The surface covered by this nanobody lies on a transposase from Hyphomicrobiales. It is mostly loops, flanked by short stretches of strand and helix, and it mixes aromatic and aliphatic side chains with exposed backbone and a few charges.

Target sequence: MKLLTKAQYDKLLENGRRQAPLKGTEGELDFAPVVKLFNAYGAGTWLLTELDPDEPDIAWALADLGMGCAEFGTISLSELASLRHPLGFTLIERDRSWEASAPVSAYIRASVEAGHIIDHLPAEQQSSQAL

Starting nanobody: QVQLVESGGGLVQPGGSLRLSCAASGFTISKFISSWVRQAPGEGFEWVSSIVSSGGTVDGDSAKGRFTTSRDDAKNTLYLQMSNLQPEDTGVYYCATIMLSISGGLYFSWGQGTQVTVSS

Predicted complex (target, then binder):
């Protein structure tokens, strides 16, 4: 997939394989997002954590579609890669400089509270040096 | 609830001008990609012009040099300024906004359209 490097694809798939026997249990893993995808021309941001190992076109992601909420759910990678404006230009790109700093649960909590994706967590804003 | 409402259509003579408006509600139009699309009776849709979230525009072939798309973010409203109108510009003009589904698909939110008639 041009949206993912091989390393990113392999990591997402590894995460999905590790998660599969744990789904629905207290042992579910809280992965850091591996990659950020975004719409270069409008609303749409996704932080991806894992692929479905049985159907690896399907990814789990924290998604923000610009409608005032962020939700964690599944997406189709081939569908995202295919999105084009009717005048012909490609919409979805990979953020090549973004790197996760926390498990996805931290991004979910911050983003759900904000109503949009928070992709840089301000954990050190309240350090003892700031007091 | 997402809603788009077009207005400003009407009857105009060849060479005349019209300004169409598209009022958006239920979402912030400046965050999305929006377009003017037209349809003559019995024909398919023709993309006239689009405006992206940064405010840049991409025009279809029929619009170049004659039509200008703009957006007033404070009013949550999209505009199409049309000049030098000709009979072949007659049709229903829609605004359409690209929406993404939670699963990653693309769909359009459409207005009901406004009629533009250019009569010789």
């Amino acid at each position: 997939m041009k949206l993912l490097t091989k390393a990113q694809y392999d990591k997402l798939l590894e995460n999905g394989r590790r998660q599969a026997p744990l789904k629905g249990t207290e042992g579910e893993l809280d992965f850091a997002p591996v990659v950020k995808l975004f719409n270069a021309y409008g609303a749409g941001t996704w932080l991806l954590t894992e692929l479905d190992p049985d159907e690896p076109d399907i990814a789990w992601a924290l998604a923000d579609l610009g409608m005032g909420c962020a939700e964690f759910g599944t997406i189709s990678l081939s569908e995202l890669a295919s999105l084009r404006h009717p005048l012909g230009f490609t919409l979805i790109e990979r953020d090549r400089s973004w790197e996760a700093s926390a498990p996805v649960s931290a991004y979910i909590r911050a983003s759900v509270e904000a109503g949009h994706i928070i992709d840089h967590l301000p954990a050190e804003q309240q350090s003892s040096q700031a007091l | 609830q997402v809603q788009l409402v077009e207005s400003g259509g009407g009857l105009v003579q060849p060479g005349g001008s019209l300004r169409l408006s598209c009022a958006a509600s239920g979402f912030t139009i400046s965050k999305f990609i929006s377009s003017w699309v037209r349809q003559a009776p019995g024909e398919g849709f023709e993309w006239v012009s689009s405006i992206v979230s940064s405010g840049g525009t991409v025009d279809g072939d029929s619009a170049k040099g004659r039509f200008t798309t703009s957006r007033d973010d404070a009013k949550n409203t999209l505009y199409l300024q049309m000049s030098n109108l000709q009979p072949e510009d007659t049709g229903v003009y829609y605004c359409a906004t690209i929406m993404l589904s939670i699963s990653g698909g693309l769909y359009f939110s459409w207005g009901q359209g406004t009629q533009v008639t250019v009569s010789s």

Residues are numbered sequentially along each chain, not by an antibody scheme. All structures and outcomes here were computed, and none was measured in an experiment. Each round mutated the parent sequence, the best binder so far, and was compared with it.

Round 1 changed serine 53 to threonine, leucine 106 to isoleucine and phenylalanine 108 to leucine, and ranked far worse. In the parent, these positions had hydrogen-bonded to the target's Tyr41 and packed against its Leu83 and Pro86, respectively. The variant had no reliable pose, so no single mutation could be blamed.

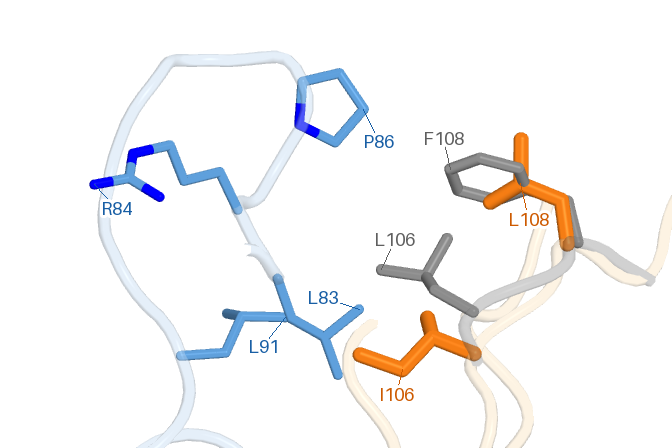
Leucine 106 to isoleucine and phenylalanine 108 to leucine, overlaid on the parent's pose near Leu83 and Pro86, with old side chains gray, new ones orange and target residues blue. The close-ups each come from a single predicted structure, whose polar contacts are dashed; a bond that most other predictions lack is treated as absent in the text.

Round 2 combined aspartate 59 to serine, glycine 105 to alanine and phenylalanine 108 to proline, which were predicted to diminish binding greatly. The first two positions had only grazed the target, while the third had rested on its Pro86. The variant could not be placed confidently, leaving the cause unresolved.

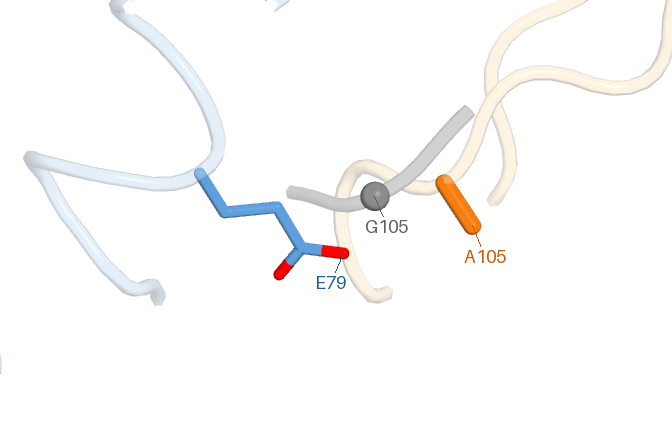
Glycine 105 to alanine, beside the target's Glu79.

In round 3, serine 50 to arginine alone ranked far worse. This small CDR2 residue had packed against the target's His85 and hydrogen-bonded to it. No dependable pose emerged, but a long, charged side chain probably could not fit there.

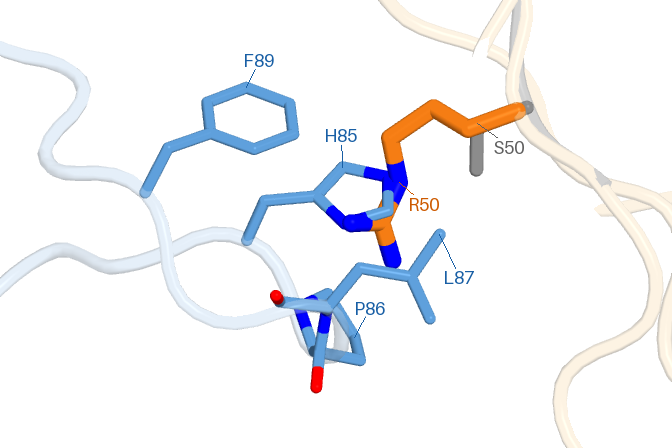
Serine 50 to arginine, overlaid on the parent's pose near the target's His85, Pro86 and Leu87.

Round 4, isoleucine 33 to valine in CDR1, was predicted to diminish binding sharply. Isoleucine had touched the target's Tyr41 and Leu91; valine kept Tyr41 but traded Leu91 for Phe89. Although the binder's Ile102 gained contact with the target's Leu65, the result suggested that position 33 needed isoleucine's extra carbon to fill its hydrophobic niche.

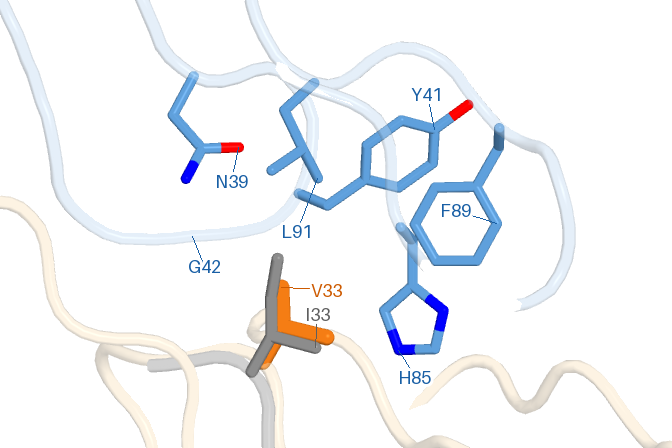
Isoleucine 33 to valine, among the target's Tyr41, Phe89 and Leu91.

Round 5 paired lysine 31 to isoleucine with isoleucine 102 to methionine, and ranked better. The binder's Ile31 retained a backbone hydrogen bond to the target's Ala43 and added packing on Gly66. In CDR3, position 102 shifted from the target's Glu71 to its Ala63, Leu65 and Gly73. Either gain in nonpolar contact might have helped, and both mutations entered the parent sequence.

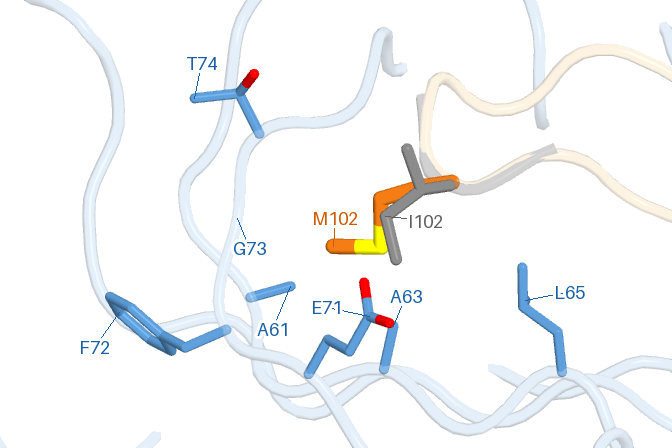
Isoleucine 102 to methionine, near the target's Ala63, Leu65, Glu71 and Gly73.

Round 6 introduced phenylalanine 32 to isoleucine, glycine 105 to leucine and phenylalanine 108 to isoleucine, and ranked much worse. The binder's Phe32 had lain across the target's Ala43, Gly66 and Met67, and its Phe108 against Pro86. Losing either ring or crowding position 105 could have been responsible, but there was no trustworthy pose to inspect.

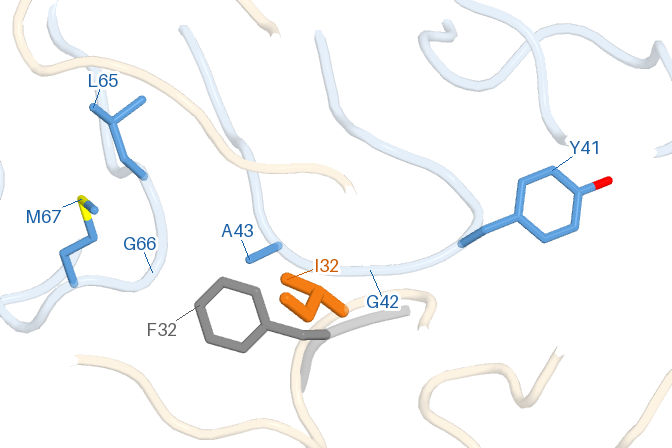
Phenylalanine 32 to isoleucine, beside the target's Ala43, Gly66 and Met67.

In round 7, leucine 100 to isoleucine was predicted to boost binding. This CDR3 position kept its contact with the target's Trp46 and now reached Leu83, while the binder's Met102 picked up the target's Glu71. Since the two side chains are isomers, the benefit probably came from shape. The mutation was carried forward.

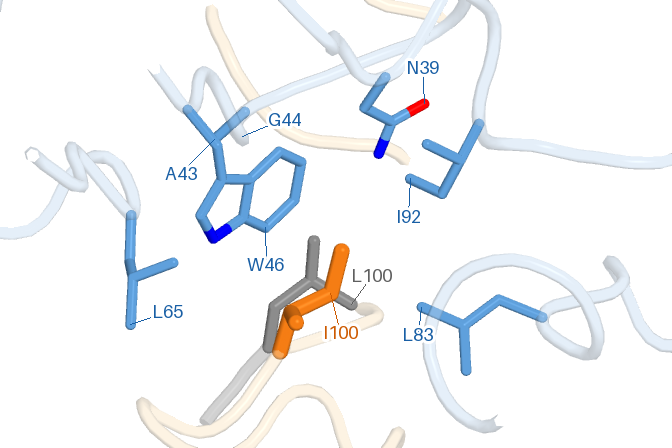
Leucine 100 to isoleucine, near the target's Trp46, Leu65 and Leu83.

Round 8 made isoleucine 98 to proline, and the design ranked far worse. The isoleucine had packed against the target's His85, and the variant had no credible pose. Proline removes a backbone hydrogen-bond donor and restricts the chain, so it may have distorted the base of CDR3.

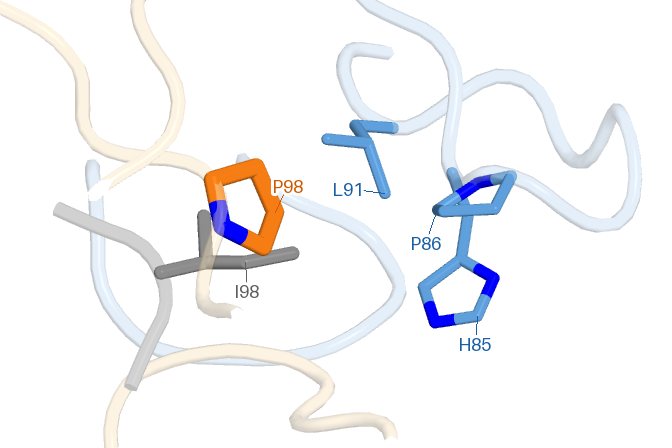
Isoleucine 98 to proline, near the target's His85, Pro86 and Leu91.

Round 9 brought serine 53 to alanine, valine 58 to phenylalanine and leucine 106 to glutamate, together predicted to boost binding. The binder's Ala53 lost serine's side-chain hydrogen bond to the target's Tyr41 but kept the one between backbones. Its larger Phe58 added the target's His85 to existing contacts with Leu87 and Phe89. Its Glu106 still lay against the target's Leu83 and also hydrogen-bonded to the backbone of Arg84.

Elsewhere, the binder's Ile31, Trp47 and Ser103 gained contacts with the target's Ala43, His85 and Glu79, respectively, while its Ile98 and Phe108 eased away from His85 and Pro86. All three mutations joined the parent sequence, with their separate contributions unknown.

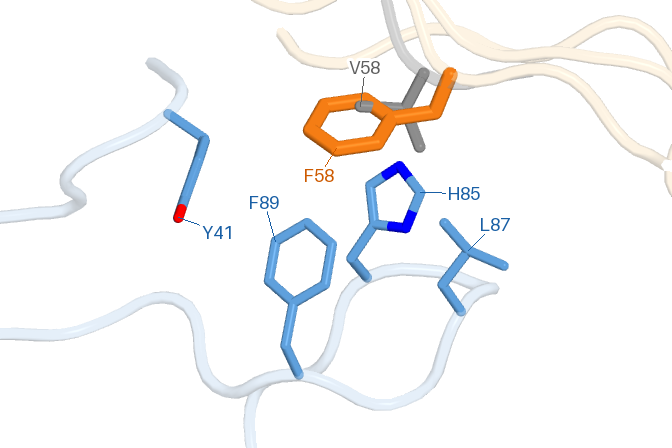
Valine 58 to phenylalanine, beside the target's His85, Leu87 and Phe89.

Round 10, with phenylalanine 32 to leucine, isoleucine 33 to alanine and serine 101 to aspartate, ranked far worse. It shrank two well-packed CDR1 side chains and put a negative charge where serine had brushed the target's Leu65 and Glu79. No pose was convincing, though the result was consistent with the earlier cost of shortening position 33.

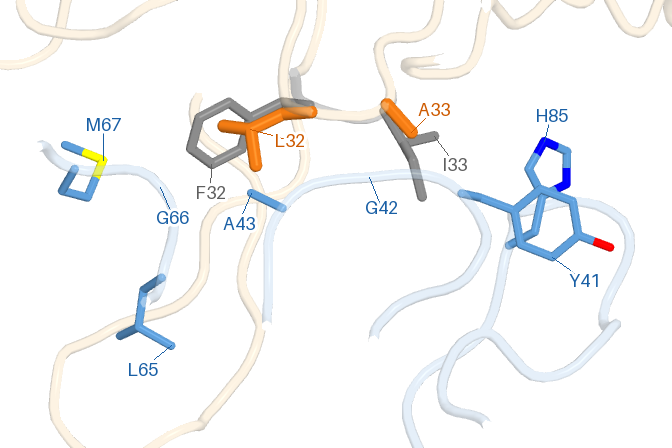
Isoleucine 33 to alanine and phenylalanine 32 to leucine, overlaid on the parent's pose near the target's Tyr41, Ala43 and Met67.

Serine 35 to isoleucine, valine 52 to proline and glycine 105 to serine ranked worse in round 11. Position 35 still skimmed the target's Pro86, and position 52 still met its Tyr41. However, the binder's Ser105 merely packed on the target's Glu79, where glycine had made a backbone hydrogen bond. The binder's Ser103 also lost its bond to that glutamate, and Ile31 its packing on the target's Ala43. These losses plausibly explained the decline.

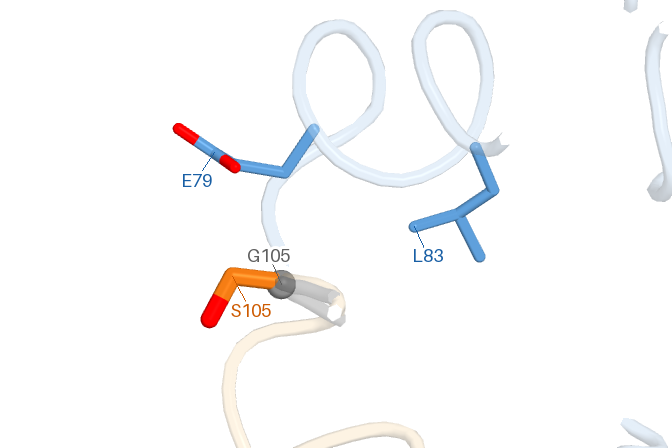
Glycine 105 to serine, near the target's Glu79 and Leu83.

In round 12, serine 50 to threonine and serine 101 to arginine were predicted to diminish binding substantially. Threonine touched the target's His85 without serine's hydrogen bond, and the binder's Trp47 lost that histidine too. Arginine only grazed the target's Leu65. The binder's Met102 regained the target's Ala63 and Gly73, but this apparently could not compensate.

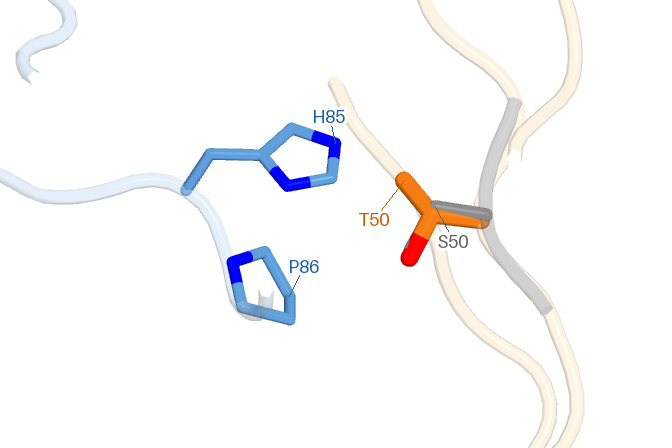
Serine 50 to threonine, beside the target's His85 and Pro86.

Round 13 combined serine 50 to methionine, valine 52 to aspartate and isoleucine 98 to aspartate, and ranked much worse. Methionine touched the target's His85 but made no hydrogen bond. The aspartates sat against the target's Tyr41 and loosely by its Leu91, where shielding a charge from water would likely be costly. The binder also lost Trp47's contact with the histidine and the hydrogen bonds to the target's Glu79 from Ser103 and to its Arg84 from Glu106.

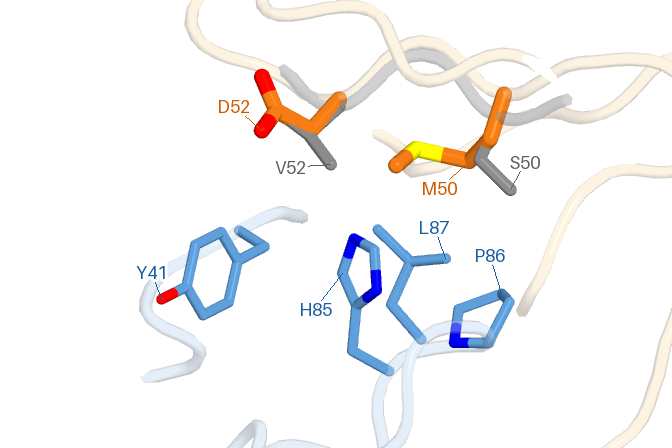
Serine 50 to methionine and valine 52 to aspartate, near the target's Tyr41 and His85.

A large predicted drop in binding followed isoleucine 98 to glutamine, methionine 102 to isoleucine and glycine 104 to phenylalanine in round 14. Glutamine gained a hydrogen bond to the backbone of the target's Arg84, and isoleucine added Leu65 to the Glu71 contact. Phenylalanine hardly touched the target, however, and the binder's Ser103 and Gly105 lost their hydrogen bonds to the target's Ser76 and Glu79. Replacing a flexible glycine may have reshaped the tip of CDR3.

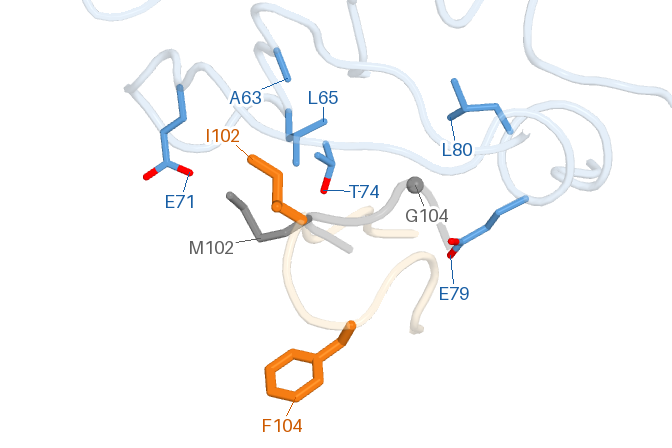
Methionine 102 to isoleucine and glycine 104 to phenylalanine, near the target's Leu65, Glu71 and Glu79.

Round 15, methionine 102 to tyrosine, ranked about the same. Tyrosine kept the target's Glu71 and added Leu65, suggesting room for a ring but no clear reward for it. The parent sequence stayed unchanged.

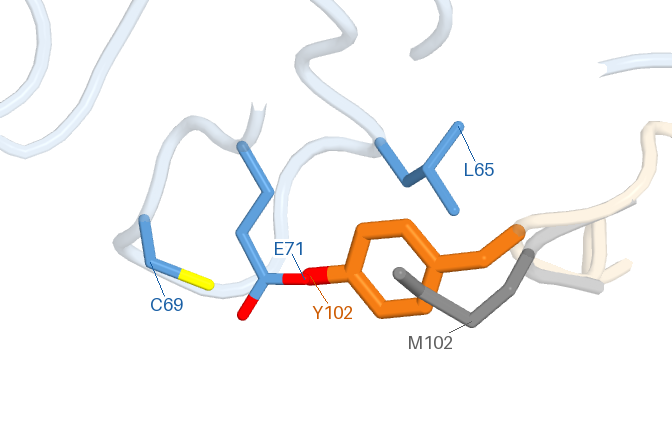
Methionine 102 to tyrosine, beside the target's Leu65 and Glu71.

The best design was the one from round 9, carrying Ile31, Ala53, Phe58, Ile100, Met102 and Glu106. It ranked far better than the starting nanobody, with a confidently predicted interface.

Final nanobody: QVQLVESGGGLVQPGGSLRLSCAASGFTISIFISSWVRQAPGEGFEWVSSIVASGGTFDGDSAKGRFTTSRDDAKNTLYLQMSNLQPEDTGVYYCATIMISMSGGEYFSWGQGTQVTVSS

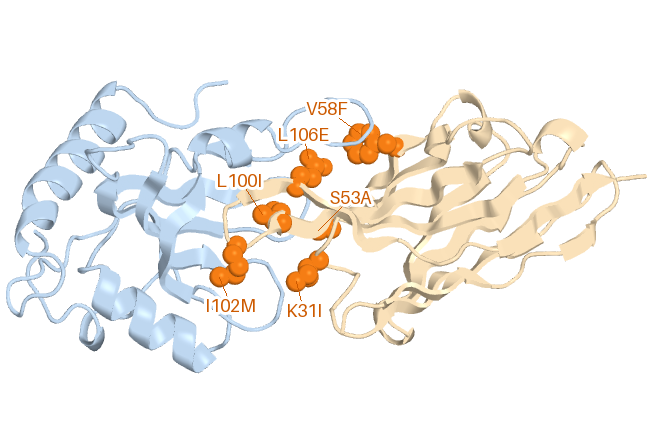
The final complex, with the target pale blue, the binder pale orange and side chains that differ from the start as orange spheres.

For this target, the predictions favored well-fitted hydrophobic side chains on the binder: Phe27, Ile31 and Phe32 over the target's Ala43, Gly66 and Met67; Ile33 and Val52 against its Tyr41; Trp47 and Phe58 on its His85–Phe89 loop; and Ile100 among its Trp46, Leu65 and Leu83. Position 102 accepted methionine or tyrosine.

The favored polar contacts ran from the binder's small Ser50 to the target's His85, from its Ser103 and Gly105 to the target's Ser76 and Glu79, and from its Glu106 to the target's Arg84 backbone. Backbone bonds also tied binder positions 31 and 53 to the target's Ala43 and Tyr41. The predictions argued most directly against shortening the binder's Ile33, arginine at 50 and proline at 98. Other replacements of its Ser50 or Ile98, and any of Phe32, Gly104, Gly105 or Phe108, also fared poorly, though only in combinations that left the individual costs uncertain.